# A minibinder against DNA-3-methyladenine glycosylase II

A helical glutamate stands out on this face of DNA-3-methyladenine glycosylase II, a DNA repair enzyme from the Terrabacteria group. In the starting model, three consecutive loop residues of a 63-residue minibinder hydrogen-bonded to it through their backbones, while a binder strand paired with a target strand. All structures and binding effects described here were computed, not measured in a laboratory.

Target sequence: MHQPGDPDAAHCVAWGPGAEQFLGLLPALLGADDDASDFVPSEPTVAAAHRRLPHLRLGRTGQVLEALVPAVIEQRVPGADAFRSWRVLVTKYGTPAPGPAPDGMRVPPSAEAWRHIPSWEFHRANVDPGRARTVVSCARRAASLERLTALPAAQAREALTSLPGVGVWTAAETAQRAFGDPDAVSVGDYHIPKMVGWTLLGRPVDDAGMLELLEPMRPHRHRVVRLLEASGLAYEPRRGPRLPVQQIHSL

Starting binder: MKLELLYIIRTFKEDGIYKIIWRAAWGISIPAFLLKFELEFKSEKDSKEFADFARDQEGPKDI

Modelled complex:
């Protein structure tokens, strides 16, 4: 029987000096390391979501800074602002993607390049000094940060919060992507508490209410959020527009 | 497209087959590379489930 989500055919090609290393990580990216064997949800809506997607797997990239740098740039700003800041910095300090890339596709700056971007260039890209310092500080610690993949995901997530300028939200966002952490909750997110509250209680909740609702779902709290979203059972009435964009200099 | 500098996901149907083309270019943690990942599905449902999974593995998902 064909399982949901499995392709009938798959082709993967990579180009550039990192290609061989990344292709070695591809099974993990596709969820091969995700162990959901102890996930038996009792909450009726989550159980229904799980029945719709019984084979949902959480993948992981194994690349800490690849997730962490964008997450820092996204701190406390609307997504549109973060995207514009990212585009400015990658356009100026990134490199053309190797191989037969679409026009304009770029590789973001290496960890070494990020370390050396001056503060006024972050400012020009509409990244405040706090986020800028955090990016540079994290890039300086690249080797030790990439070694966090050797720890259990919860320990690695907690270690991320020890970095100056990296709080719970940023650590959770990073851990979800880099470690495939099934229990990393993005506390401080604008939308997740509303969605969780509406979907499970019929009304919005704040971060504390969300954590209370999700507590019985340890160690799979993020898996639950992903299941609700992916199954189509998630509900968030009138998801509002992102905050207005404030530009000092635009591309 | 907002994702063209970090990730590009393109989904379409061709000759009754649902296809996902995913391109990414990374280079912060790992040496620079371009990835092209092409998947074929006979089922629209399976295609959508995989696309949602792949999107969860992208960098920033805003806009």

Each variant carried a binder mutation and was compared with the parent sequence, meaning the best design up to that point.

## The paired strand

The Phe33Ala variant was predicted to leave the binder better able to bind. Alanine kept the ring's contacts with target Gly18 and Phe22, giving up Ala19, while binder Trp26 reached target Leu25. The smaller side chain may have let its neighbours settle closer, and it was carried forward.

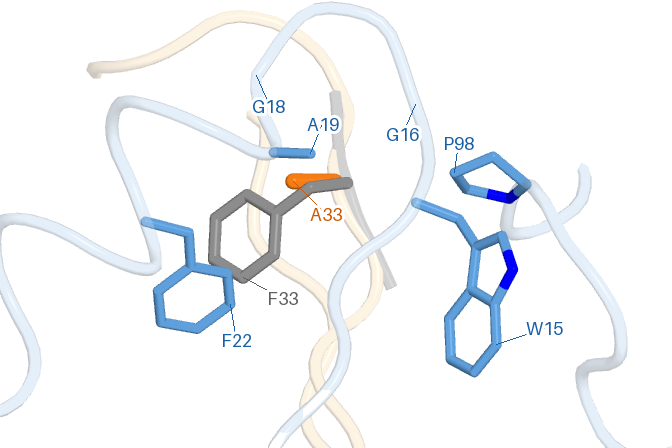
Phe33Ala near target Gly18, Ala19 and Phe22, with the old side chain gray, the new one orange and target residues blue. These views use one predicted model apiece and draw its polar contacts as dashes; the discussion ignores those that don't recur across predictions.

When Phe41Leu was introduced, modelled binding weakened. At the strand's other end, phenylalanine had covered target Asp6 and Pro7, whereas leucine reached only Pro7 and the binder shifted. A flat ring probably suited this proline-containing loop better.

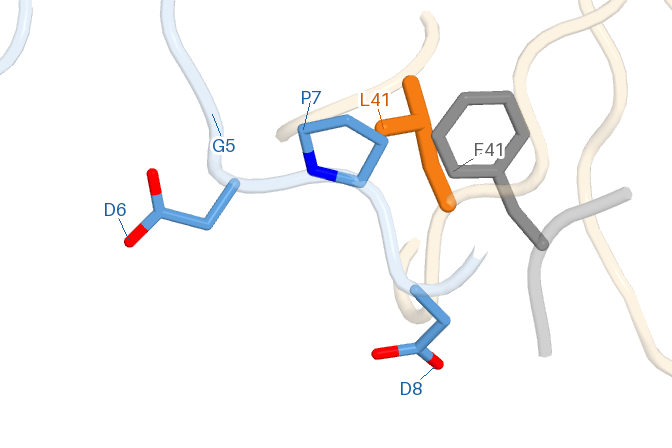
Phe41Leu beside target Asp6 and Pro7.

## The amino-terminal loop

The Leu3Tyr variant was computed to associate more readily than the parent sequence. Tyrosine kept target Pro70 and Trp86 but gave up Glu74, Ala82 and Phe83. The benefit may have arisen nearby, where binder Leu5 gained a backbone hydrogen bond with target Arg106 and binder Leu6 met target Val107 and Pro108. Tyr3 joined the parent sequence.

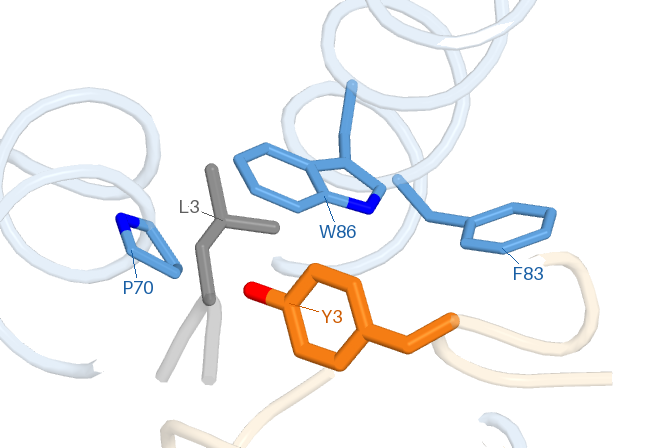
Leu3Tyr near target Pro70, Phe83 and Trp86, with the old binder laid onto the new pose.

Adding Lys2Ile was expected to make binding weaker. Lysine had only grazed target Phe83, while isoleucine nestled against Ile73, Ala82, Phe83 and Trp86. However, the binder moved and lost its backbone bond with target Arg106, suggesting that the new packing cost more than it returned.

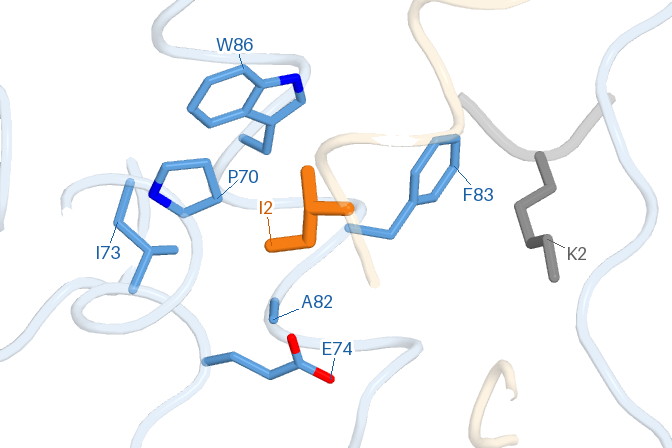
Lys2Ile near target Ile73, Phe83 and Trp86, with the old binder overlaid on the new pose.

## Around target Glu66

The Ile28Leu variant was predicted to leave the binder far less able to bind. Leucine still met target Leu65, Glu66 and Trp114, but lost Val69, Pro108 and a backbone hydrogen bond with Ala111. Moving the side chain's branch point apparently spoiled its fit in this pocket.

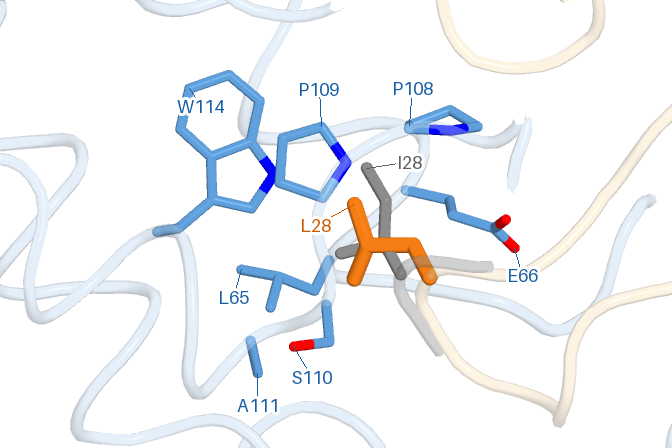
Ile28Leu among target Leu65, Glu66, Pro108, Ala111 and Trp114.

When Ser29Val was introduced, computed binding fell sharply. Valine kept the bond from its own backbone to target Glu66, but had no hydroxyl to replace serine's hydrogen bonds to the Glu66 backbone and Glu146. Those polar groups were probably left poorly satisfied.

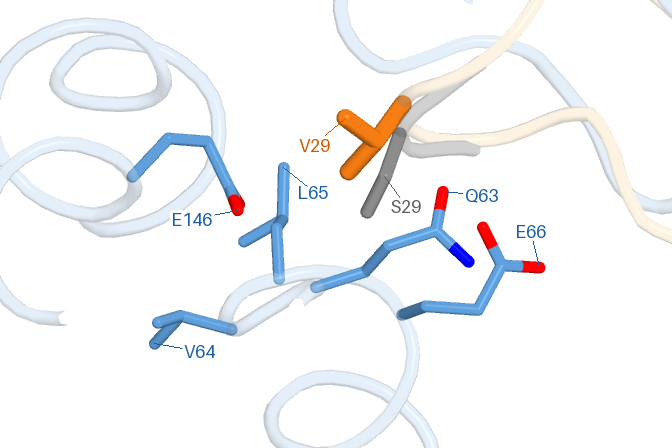
Ser29Val beside target Gln63, Glu66 and Glu146.

## The binder's flanks

The Leu5Arg variant was modelled to associate about as readily as the parent sequence and was not kept. Leucine had touched target Arg87 and Val90 and shared a backbone bond with Arg106, while arginine found no stable partner. The contacts did not explain why this cost so little.

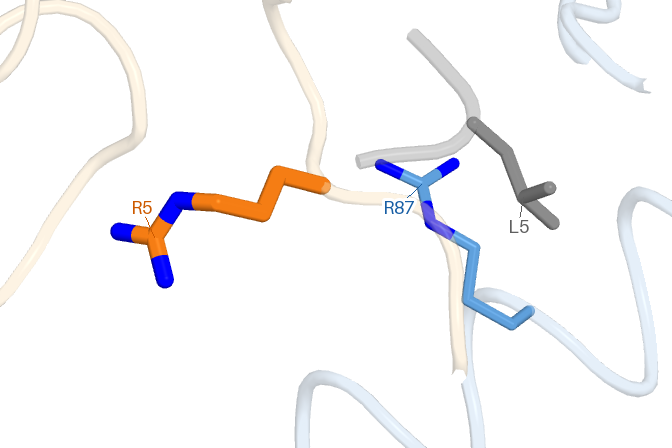
Leu5Arg near target Arg87, with the old binder laid onto the new pose.

Adding Gly59Gln was expected to make little difference to binding. A backbone hydrogen bond to target Arg177 gave way to packing against Pro70 and Arg177, perhaps an even exchange. Glycine stayed.

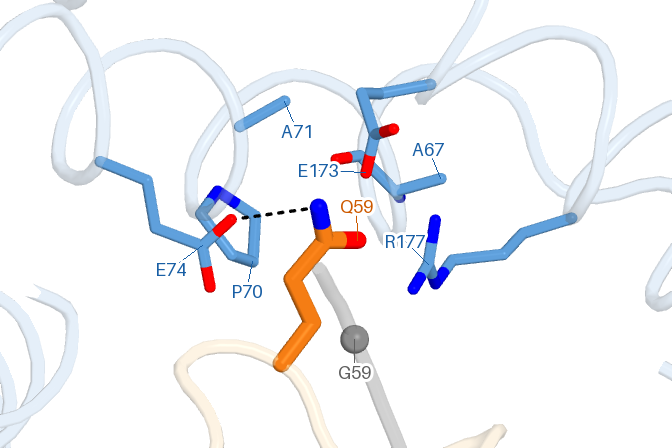
Gly59Gln near target Pro70 and Arg177.

The Ile9Leu variant was predicted to bind much less well. This strand isoleucine had merely brushed target Gln247, Ile248 and His249, and leucine made no lasting contact. The binder shifted and its amino-terminal loop lost contacts with target Trp86, Arg106 and Val107, so Ile9 may have acted indirectly by supporting the binder's shape.

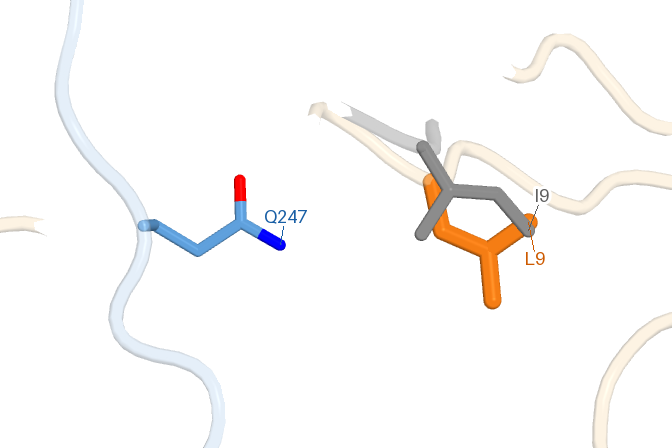
Ile9Leu near target Gln247.

When Leu6Ser was introduced, modelled binding improved. Leucine had rested against target Trp86, Val107 and Pro108, whereas serine hydrogen-bonded to the Arg106 backbone. Binder Trp22 also met target Leu29, and binder Ser29 regained a bond to the target's Leu65 backbone. A small polar group seemed to suit the exposed backbone here, and Ser6 was carried forward.

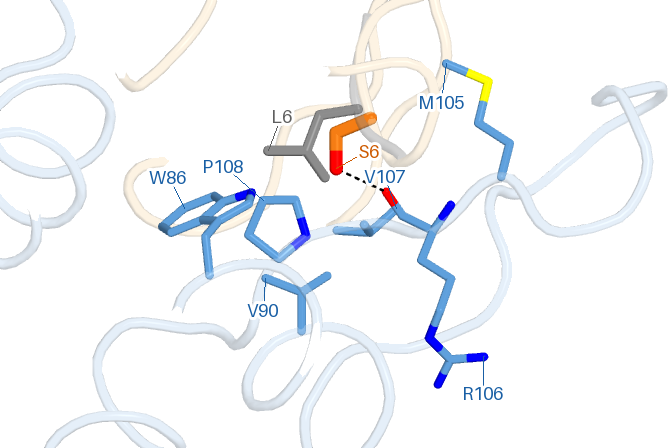
Leu6Ser beside target Trp86, Arg106 and Val107.

The Arg23Asp variant was computed to associate less readily than this new parent sequence. Both side chains, on the binder's second strand, lay against target Pro102 and Met105, so the contacts offered no clear cause. Arginine's longer hydrocarbon stem may have suited that nonpolar patch better.

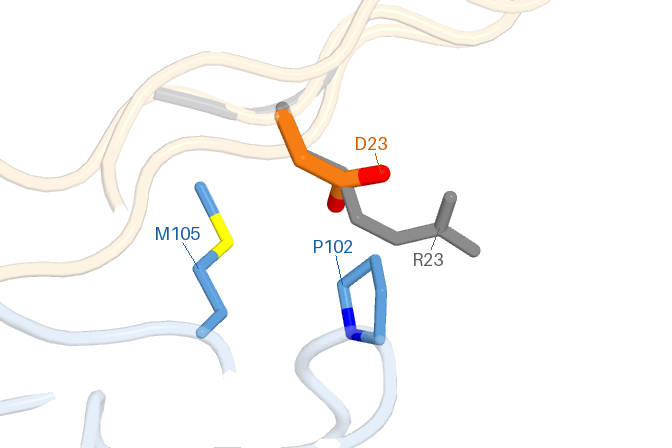
Arg23Asp against target Pro102 and Met105.

## The binder's helix and loops

Adding Glu58Tyr was expected to leave binding much the same. Glutamate had skimmed target Arg177, while tyrosine lay against Leu29, Gly59 and Thr61 and hydrogen-bonded to the Leu29 and Arg60 backbones. Binder Trp22 and Gln57 both lost target Leu29, so tyrosine may simply have replaced existing contacts. It was not kept.

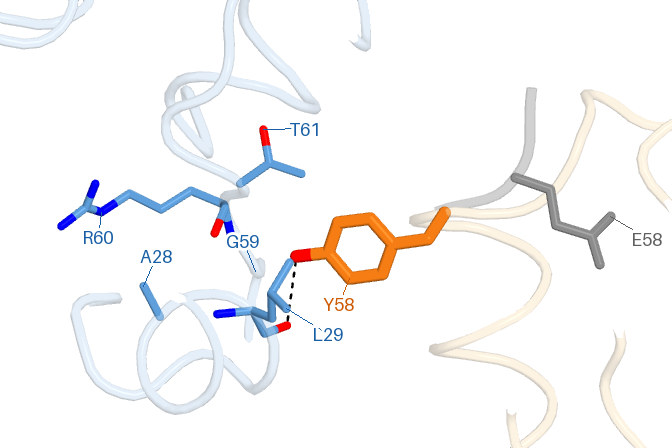
Glu58Tyr near target Leu29, Arg60 and Thr61.

The Phe50Val variant was predicted to leave the binder less able to bind. Phenylalanine had reached from the helix to target Leu30, whereas valine touched Gly5 instead. It was probably too short to join binder Phe37 and Phe53 around that leucine.

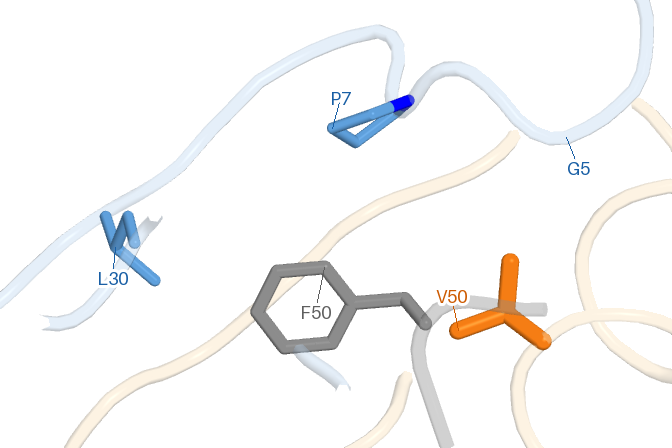
Phe50Val near target Gly5, Pro7 and Leu30.

When Ile28Glu was introduced, computed binding was essentially unchanged. The binder repositioned, taking residue 28 from the pocket at target Leu65 and Val69 over to Ala142, Ala143 and Glu146, while binder Lys2 formed salt bridges with target Glu74 and Glu173. This different arrangement, which leucine had not produced, may have compensated for the vacated pocket. The parent sequence kept isoleucine.

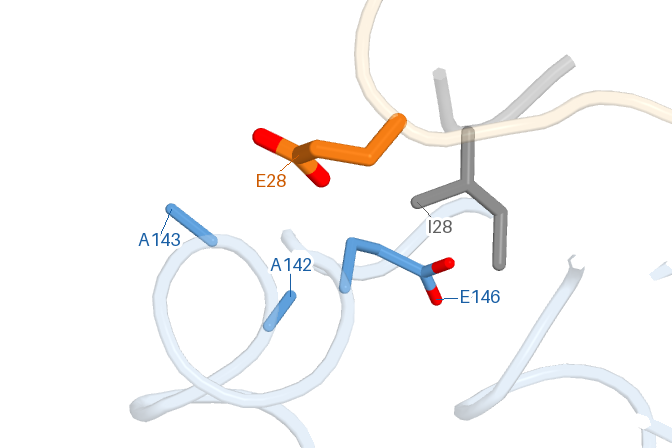
Ile28Glu near target Ala142, Ala143 and Glu146, with the old binder overlaid on the new pose.

The Gln57Ser variant was modelled to associate about as readily as the parent sequence and was set aside. Glutamine had leaned on target Leu29, while serine only grazed Leu29 and Thr61, suggesting that this packing was dispensable.

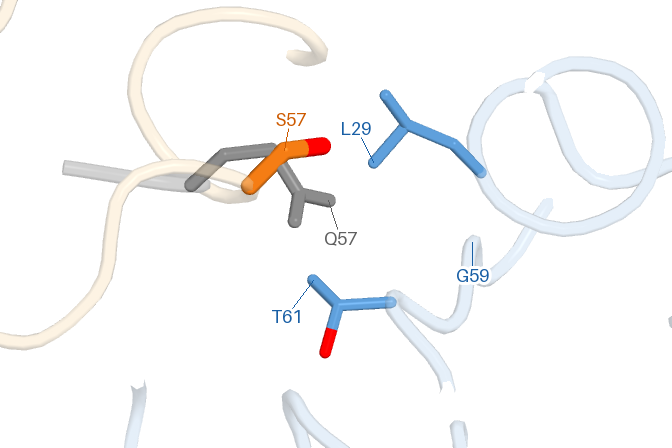
Gln57Ser near target Leu29 and Thr61.

Adding Ser29Phe was expected to make binding far weaker. The ring lay against target Ala142, Ala143 and Glu146, the binder moved, and all of serine's hydrogen bonds disappeared. As with valine, the missing hydroxyl was a likely cause, perhaps compounded here by bulk.

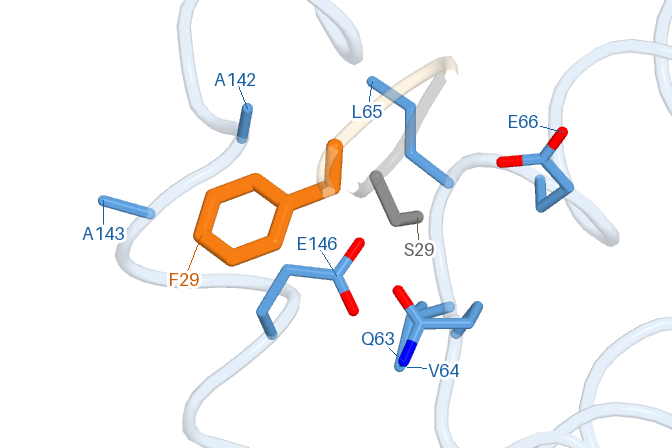
Ser29Phe among target Glu66, Ala142, Ala143 and Glu146.

The Gln57Asn variant was predicted to bind less well. Asparagine touched target Leu29 just as glutamine had, leaving the result unexplained. Shortening alone was an unlikely cause, since serine had been tolerated.

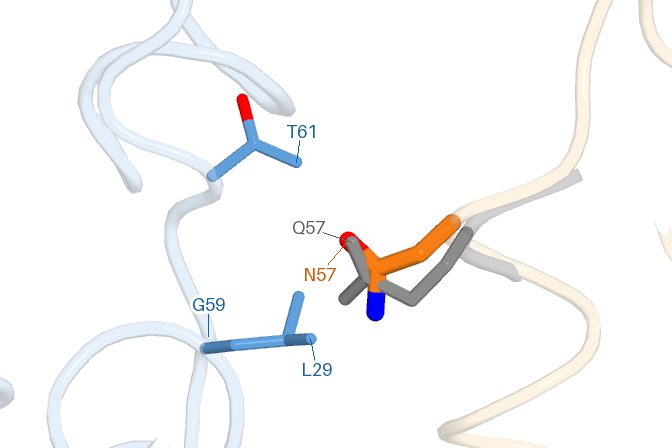
Gln57Asn near target Leu29, Gly59 and Thr61.

When Ala32Thr was introduced, modelled binding weakened greatly. Threonine kept alanine's backbone bond with target Gly18 and contact with Val107, and added Pro17 and Pro98. However, binder Gly27 lost its bond to target Glu66 and binder Ile28 lost target Val69, as though the extra bulk had displaced the loop.

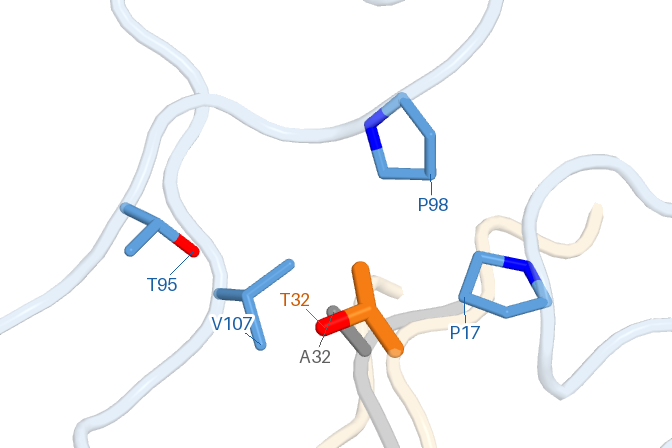
Ala32Thr among target Pro17, Pro98 and Val107.

## The whole interface

The best design was Phe33Ala + Leu3Tyr + Leu6Ser, which was predicted to bind far better than the starting sequence.

Final binder: MKYELSYIIRTFKEDGIYKIIWRAAWGISIPAALLKFELEFKSEKDSKEFADFARDQEGPKDI

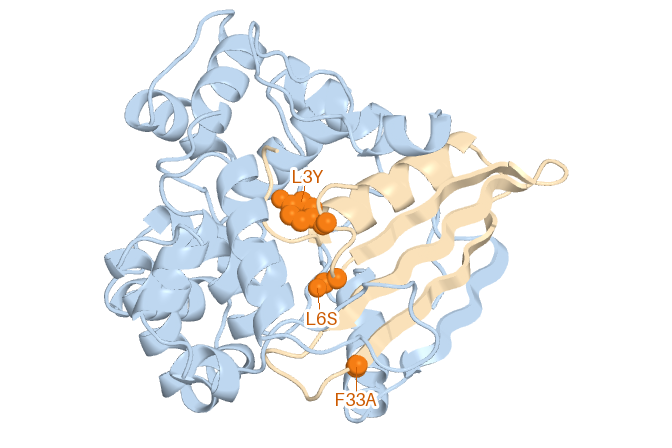
The final complex, with the target pale blue, the binder pale orange and the side chains that differ from the start as orange spheres.

The predictions favored a binder with two main anchors. One was the loop at positions 27 to 29 around target Glu66, with isoleucine at 28 fitting the hydrophobic pocket in this pose and serine at 29 supplying a hydroxyl. The other was the strand paired with target residues 8 to 15, with small alanines at 32 and 33 and an aromatic ring at 41.

Around these anchors, the models preferred a binder with tyrosine at 3, serine at 6, isoleucine at 9, arginine at 23 and a large hydrophobic side chain at 50. Positions 5, 58 and 59 tolerated the mutations tried, while 57 accepted serine but fared worse with asparagine. The predictions argued against nonpolar replacements at 29, leucine at 9 or 28, and extra packing at 2 or 32 that came at the expense of backbone hydrogen bonds.